# Nanobody recognition of an OmpA-like domain

The target is an OmpA-like domain-containing protein from Weeksellaceae.

Target sequence: MPPLKDQWYNFDNVNFKMGSTNQLEAGSAEQVANLVAILKAYPDAKIKIGGYTDKTGDAAVNKEISQKRADFIKGELAKAGVGAQVVSAEGYGSEFAKVPAEASDEERAADRKMAVRFTK

Starting nanobody, numbered sequentially along the chain rather than by an antibody scheme: QVQLVESGGGLVQAGGSLRLSCAASGFTVLLQSMAWYRQAPGKEREWVAAIMPFTGSTKYADSVKGRFTISRDNAKNTVYLQMNSLKPEDTAVYYCYVRGFDRYWGQGTQVTVSA

Every structure and every change in binding described here is a computed prediction, and none has been measured.

## 1. K59E and R103N

The starting nanobody is the first template. Its Lys59, in CDR2, forms a salt bridge with the target's Glu30, and its Arg103, in CDR3, rests against the target's Ala110. The first candidate reverses one charge with K59E and removes the other with R103N.

It underperforms badly in silico, and no reliable binding pose emerges. A glutamate facing Glu30 would turn attraction into repulsion, although the shorter side chain at 103 may also contribute.

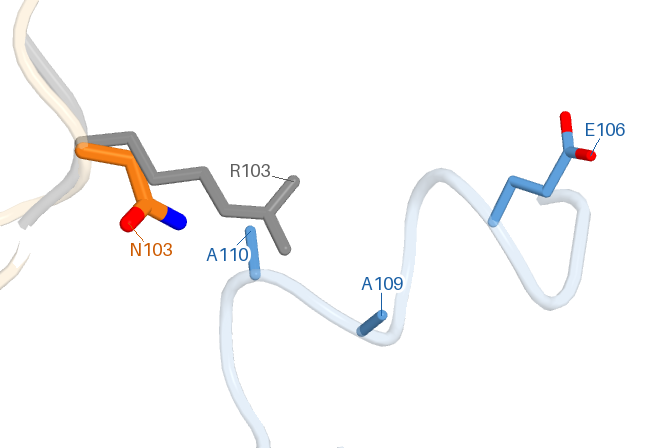
R103N is overlaid on the template's pose near the target's Glu106, Ala109 and Ala110, with the old side chain gray, the new one orange and target residues blue. Each close-up shows one of several predicted models, with close polar atoms joined by dashes; some don't hold up in repeat predictions, and the text doesn't count them.

## 2. R99S and D102W

Both swaps lie in CDR3. The binder's Arg99 lies against the target's Asn10 and hydrogen-bonds to the backbone of Ala109, Ala110 and Arg112, despite the like charge of Lys113 nearby. The binder's Asp102 pairs with the target's Lys98.

The candidate underperforms the template by a wide margin in silico and cannot be placed with confidence. Serine is probably too short to reach those backbone groups, and tryptophan cannot form a salt bridge. Either loss could be responsible.

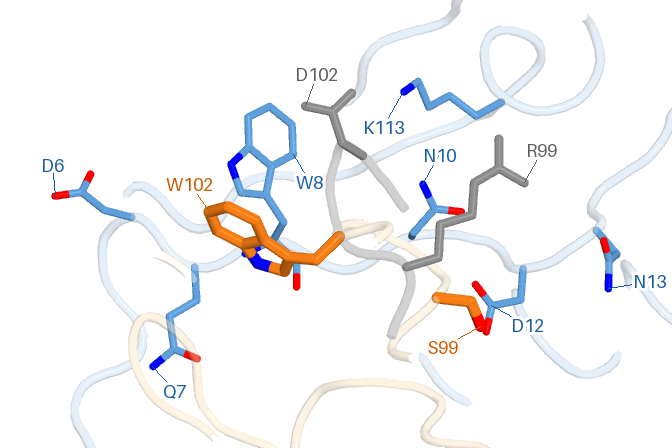
R99S and D102W are overlaid on the template's pose, with target residues including Trp8, Asn10 and Lys113.

## 3. L31T

The binder's Leu31, in CDR1, makes nonpolar contact with the target's Leu4 and Ile38. L31T substitutes a smaller side chain bearing a hydroxyl.

In silico, this candidate underperforms, and its pose is uncertain. Threonine likely covers less of this hydrophobic patch while bringing a polar group into oily surroundings.

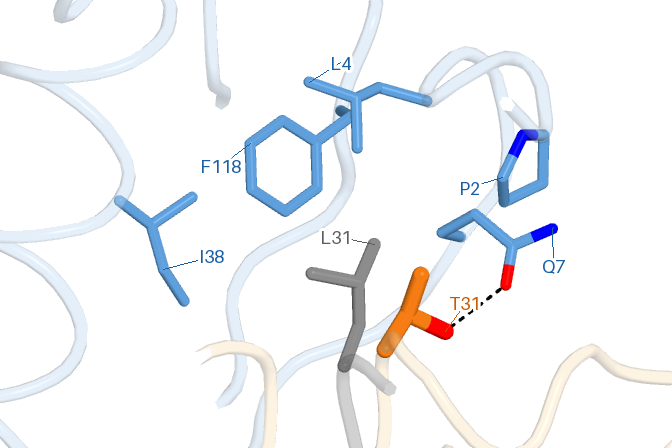
L31T is shown with the target's Leu4, Gln7, Ile38 and Phe118.

## 4. F54M and F101G

This candidate replaces two aromatic rings. Phe54, in CDR2, covers the target's helical residues Ala37, Ile38 and Ala41. Phe101, in CDR3, sits against the target's Trp8, Tyr52 and Lys113, and its backbone hydrogen-bonds to that lysine.

The pair underperforms heavily in silico, leaving no trustworthy pose. Methionine retains hydrophobic character whereas glycine discards the whole side chain, so F101G is the stronger suspect, though this comparison cannot separate them.

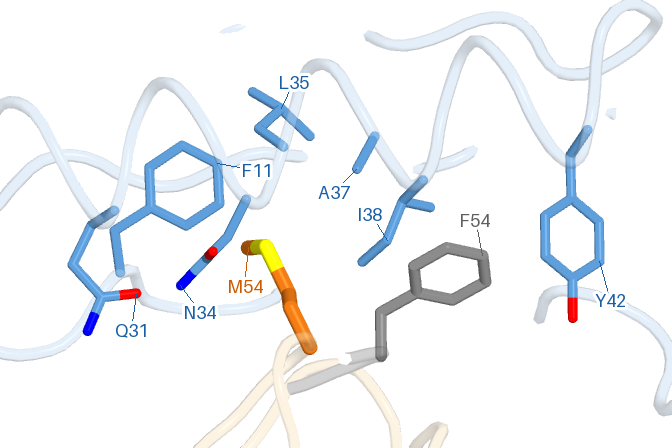
F54M is shown with target residues including Asn34, Ala37, Ile38 and Tyr42.

## 5. L30Y and R99L

The binder's Leu30, in CDR1, only grazes the target's Tyr42, and L30Y enlarges it. R99L removes the guanidinium group with which the binder reaches the target backbone around Ala110.

The result is marked underperformance in silico, without a dependable pose. Leucine relieves the charge conflict with the target's Lys113, but its side chain cannot donate hydrogen bonds, which may matter more. The tyrosine's share is unknown.

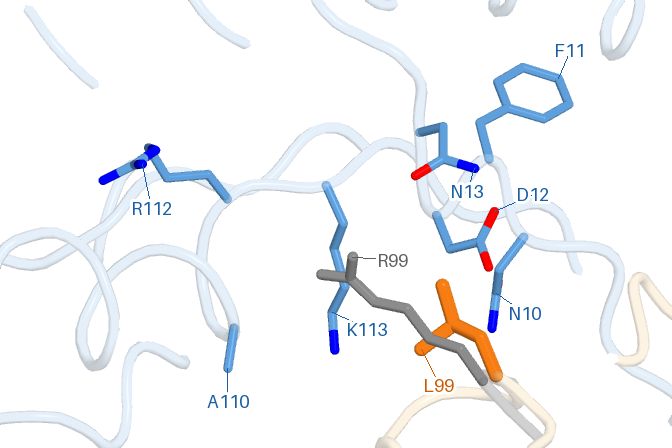
R99L is shown with target residues including Asn10, Ala110, Arg112 and Lys113.

## 6. L30I and D102N

L30I rearranges the branching of the binder residue that brushes the target's Tyr42. D102N keeps the shape of the aspartate paired with the target's Lys98 but neutralizes it.

Against the template, the candidate underperforms sharply in silico, and its placement is unresolved. Since Leu30 makes so little contact, the missing salt bridge is the likelier cause, though neither swap is tested alone.

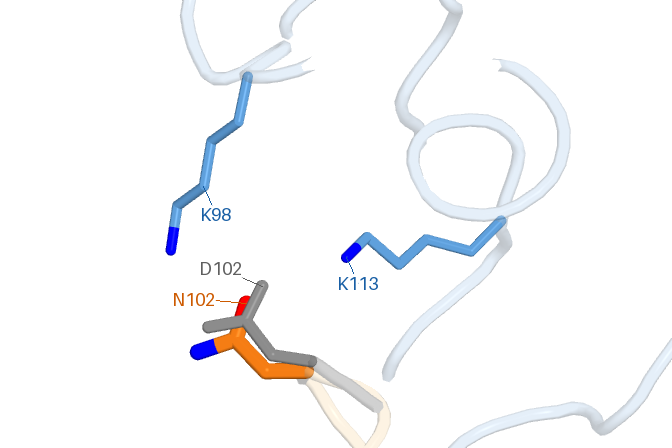
D102N is overlaid on the template's pose beside the target's Lys98 and Lys113.

## 7. F54D

F54D puts a short, charged side chain in place of the CDR2 ring that covers the target's Ala37, Ile38 and Ala41.

This swap underperforms in silico and yields no convincing pose. Those helical side chains offer a carboxylate no partner, so aspartate would probably give up both hydration and hydrophobic contact for little return.

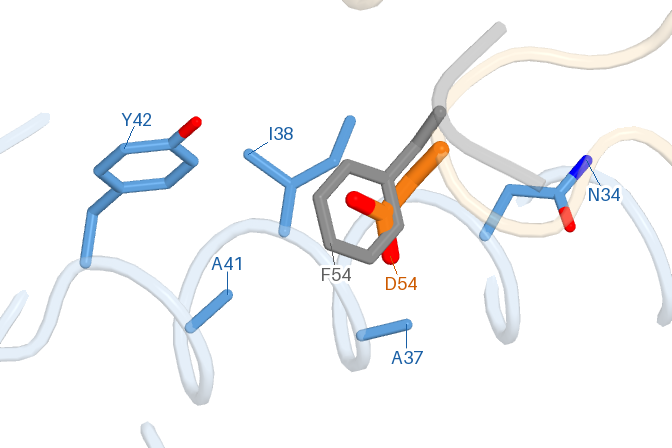
F54D is shown with the target's Asn34, Ala37, Ile38, Ala41 and Tyr42.

## 8. Q32R

The binder's Gln32, in CDR1, hydrogen-bonds to the backbone of the target's Trp8, part of a strand. Q32R makes the side chain longer and positively charged.

On its own, the swap causes the binder to underperform severely in silico, with no well-defined pose. Backbone groups in a strand have little freedom to move, so the hydrogen bond may depend on glutamine's particular reach and neutral amide.

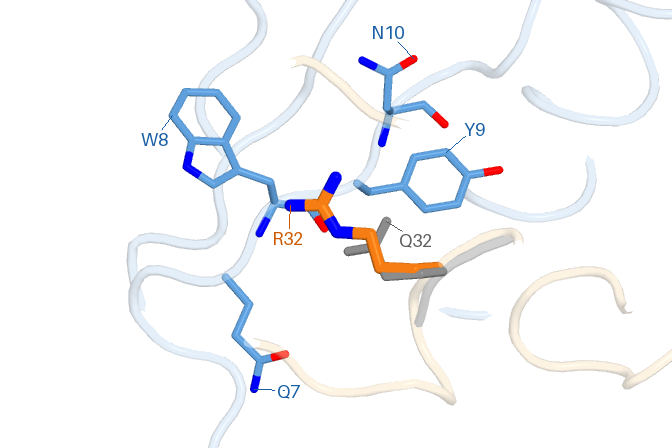
Q32R is overlaid on the template's pose next to the target's Gln7, Trp8, Tyr9 and Asn10.

## 9. T28P and M52E

Thr28, in CDR1, hydrogen-bonds to the target's Gln7 through both backbone and side chain. Met52, in CDR2, leans on the target's Glu30. The candidate combines T28P with M52E.

It greatly underperforms in silico, and how it would dock is unclear. Proline has neither a hydroxyl nor a backbone NH, and the new glutamate would approach another negative charge. Both are plausible liabilities.

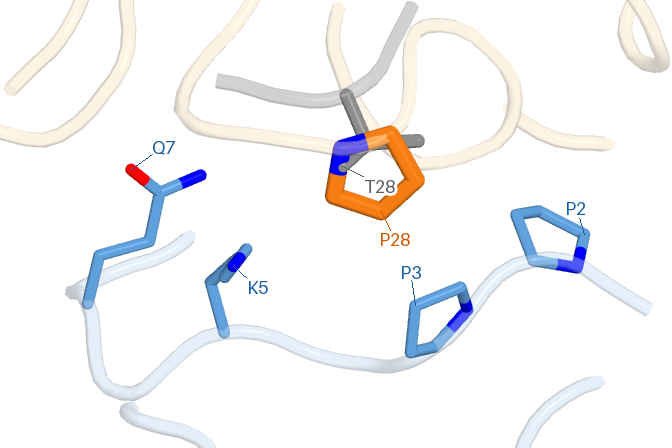
T28P is shown with the target's Pro2, Pro3, Lys5 and Gln7.

## 10. G100L

Gly100, in CDR3, makes a backbone hydrogen bond to the target's Asn10. G100L adds a branched hydrophobic side chain at this position.

The candidate outperforms the starting design by a wide margin in silico and becomes the template. Leu100 keeps the same hydrogen bond and shows no new contact, so the contacts do not explain the gain. One possibility is that replacing flexible glycine steadies the loop, helping to position the binder's Arg99 and Phe101.

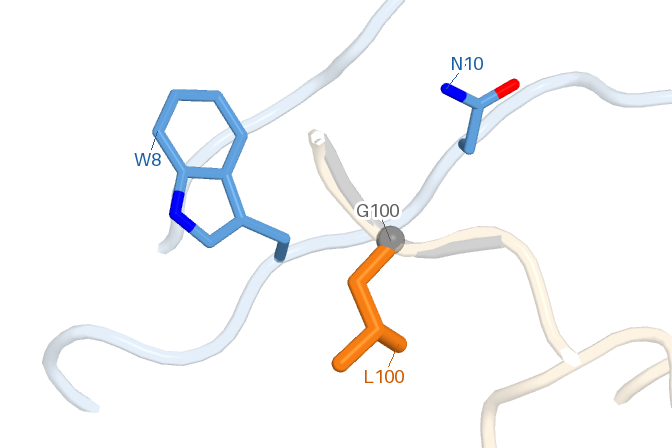
G100L is shown beside the target's Trp8 and Asn10.

## 11. L31I and T55S

L31I changes the shape of the CDR1 side chain touching the target's Leu4 and Ile38, while preserving its size and hydrophobicity. T55S trims a CDR2 residue that has only glancing contact with the target's Asn34.

Together they outperform the template in silico, and both are carried forward. Ile31 keeps the earlier contacts and also reaches the target's Phe118, while Ser55 remains marginal. Fuller coverage of the hydrophobic patch would fit both this result and the setback with threonine at 31, but a contribution from Ser55 cannot be excluded.

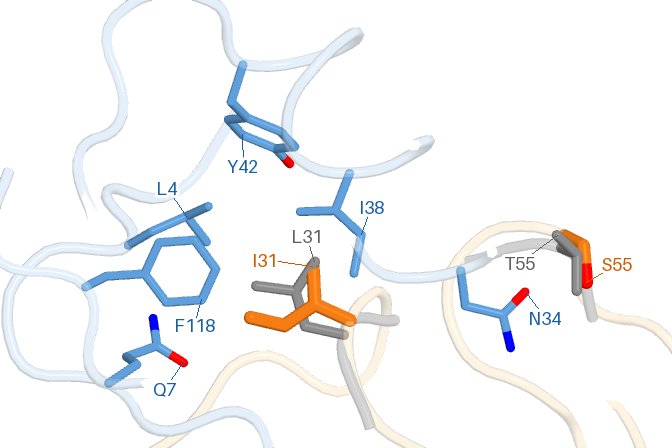
L31I and T55S are shown with target residues including Leu4, Asn34, Ile38 and Phe118.

## 12. F101N

F101N puts a small amide in place of the CDR3 ring lodged against the target's Trp8, Tyr52 and Lys113.

In silico, the new candidate underperforms by a long way. Asn101 still touches Trp8, but loses Tyr52 and Lys113, including the backbone hydrogen bond. A new hydrogen bond from the binder's Ser57 to the target's Glu30 does not compensate. The site appears to need a broad nonpolar surface that can span the two aromatic rings and the lysine's hydrocarbon stem.

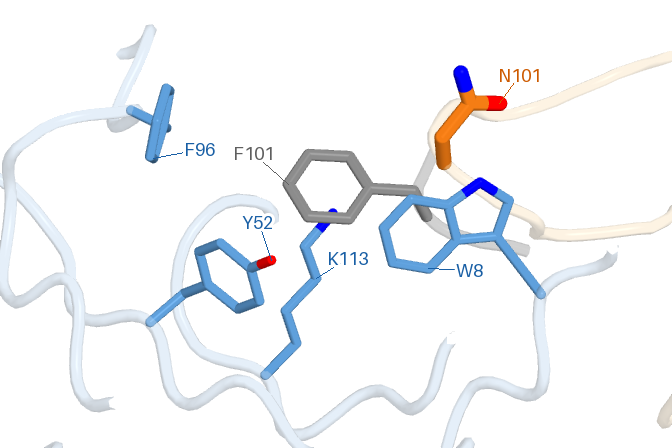
F101N is shown with the target's Trp8, Tyr52, Phe96 and Lys113.

## 13. L30R and F54I

L30R gives a long, charged side chain to the CDR1 position that skims the target's Tyr42. F54I exchanges the CDR2 ring over the target's Ala37, Ile38 and Ala41 for a smaller aliphatic group.

This combination outperforms in silico and takes over as the template. Arg30 hydrogen-bonds to Tyr42, while Ile54 retains Ala37 and Ile38 but gives up Ala41. Elsewhere, the binder's Thr28 gains contact with the target's Leu4, its Ile31 meets Tyr42, and its Ser33 bonds to the backbone of Asn13. The binder's Pro53 leaves the target's Tyr9.

These changes suggest a subtle reseating of the loops that cannot be credited to either swap alone. Position 54 seems to manage without a ring, and the contrast with aspartate points to hydrophobicity as the useful property.

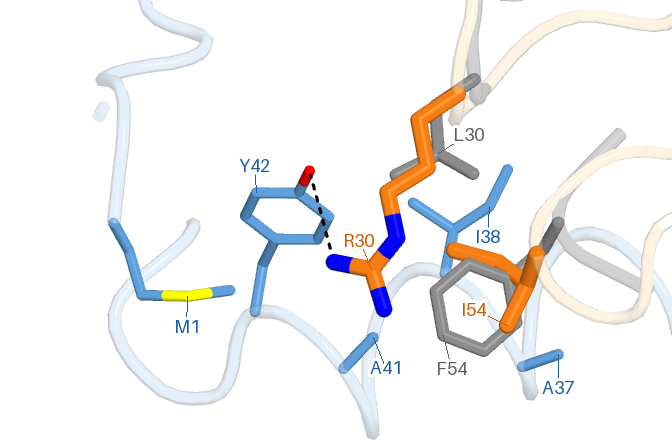
F54I and L30R are shown with the target's Met1, Ala37, Ile38, Ala41 and Tyr42.

## 14. F101G

F101G, now made alone on the updated template, strips away the CDR3 side chain that contacts the target's Trp8, Tyr52 and Lys113.

The candidate underperforms steeply in silico. Gly101 loses those contacts and makes only a backbone hydrogen bond to the target's Asn10. The binder's Arg30 and Ser33 also lose their hydrogen bonds, and its Ala35 parts from the target's Phe16. The ring therefore seems to help seat the whole nanobody. Its removal could account for candidate 4, leaving the effect of F54M unknown.

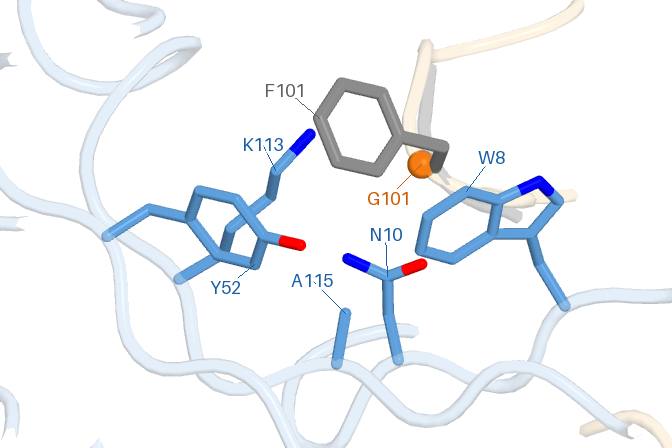
F101G is shown with the target's Trp8, Asn10, Tyr52, Lys113 and Ala115.

## 15. F27Q and R99Q

Phe27, in CDR1, scarcely meets the target's Gln7. In the current template, the binder's Arg99 lies against the target's Asn10 and hydrogen-bonds to the backbone of Ala110, still close to Lys113. Both binder residues become glutamine.

These swaps underperform strongly in silico, and no pose can be assigned with assurance. Glutamine can donate hydrogen bonds but may lack arginine's reach. Phe27 might also support the fold of CDR1, so its slight target contact does not make its loss harmless.

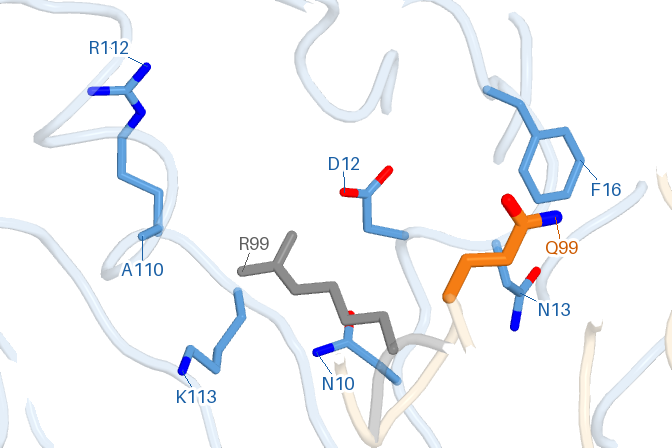
R99Q is overlaid on the template's pose among target residues including Asn10, Ala110, Arg112 and Lys113.

## 16. I31V and D102Y

The binder's Ile31 now touches the target's Leu4, Ile38, Tyr42 and Phe118, and I31V shortens it by one carbon. D102Y replaces the binder's salt-bridge partner for the target's Lys98 with a neutral ring.

Once computed, the candidate proves to underperform substantially in silico, with its binding mode in doubt. Valine may underfill the patch, as threonine seemed to, and tyrosine forfeits the charge pair. Their separate costs remain unknown.

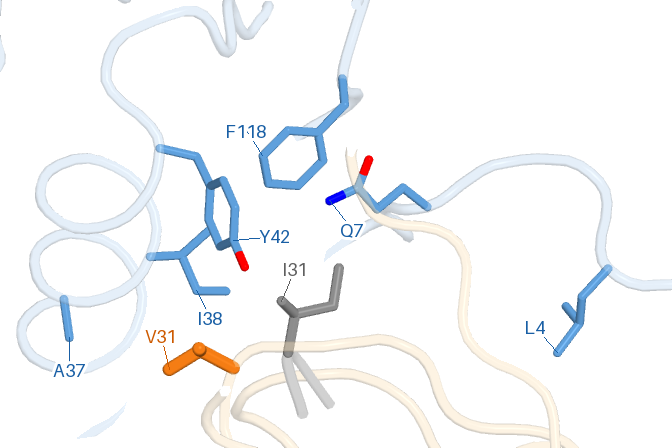
I31V is shown with target residues including Leu4, Ile38, Tyr42 and Phe118.

## The resulting design

The best design is candidate 13, which carries L30R, L31I, F54I, T55S and G100L. It far outperforms the starting nanobody in silico, and its interface is predicted with confidence.

Final sequence: QVQLVESGGGLVQAGGSLRLSCAASGFTVRIQSMAWYRQAPGKEREWVAAIMPISGSTKYADSVKGRFTISRDNAKNTVYLQMNSLKPEDTAVYYCYVRLFDRYWGQGTQVTVSA

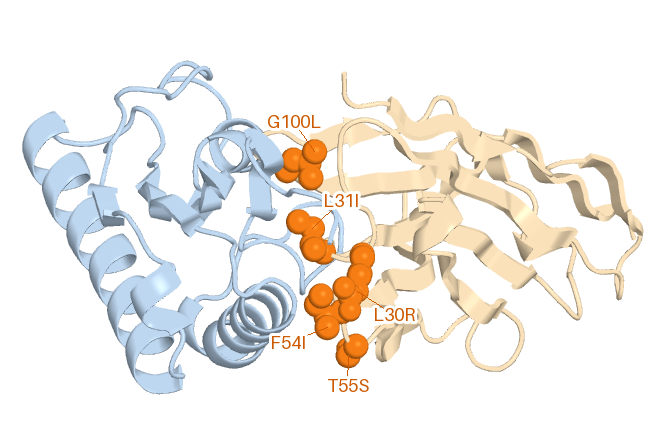
The whole final complex is shown with the target pale blue, the binder pale orange and the side chains that differ from the start as orange spheres.

## What this target wants from a binder

The predictions favor well-fitted hydrophobic side chains at three binder positions. Phenylalanine at 101 spans the target's Trp8, Tyr52 and Lys113, isoleucine at 31 fills the patch around Leu4, Ile38, Tyr42 and Phe118, and isoleucine at 54 covers Ala37 and Ile38. Leucine is strongly preferred to glycine at 100, possibly because it restrains CDR3. In the final model, the target's Phe16 is also surrounded by the binder's Ser33, Ala35, Tyr37, Trp47, Ala50 and Met52, although the value of that cluster is not tested directly.

Among polar contacts, the clearest case is for keeping the binder's Gln32, which bonds to the backbone of the target's Trp8. The predictions also favor the binder's Arg99 at the target backbone near Ala110, its Asp102 opposite Lys98, its Lys59 opposite Glu30, its Thr28 beside Gln7 and its Arg30 beside Tyr42. Support for each of these is less direct because it comes from paired swaps.

The changes to avoid, according to the predictions, are small or polar residues at the hydrophobic positions, arginine at 32 and, more tentatively, acidic residues facing the target's Glu30 or the loss of the charged side chains at binder positions 99 and 102.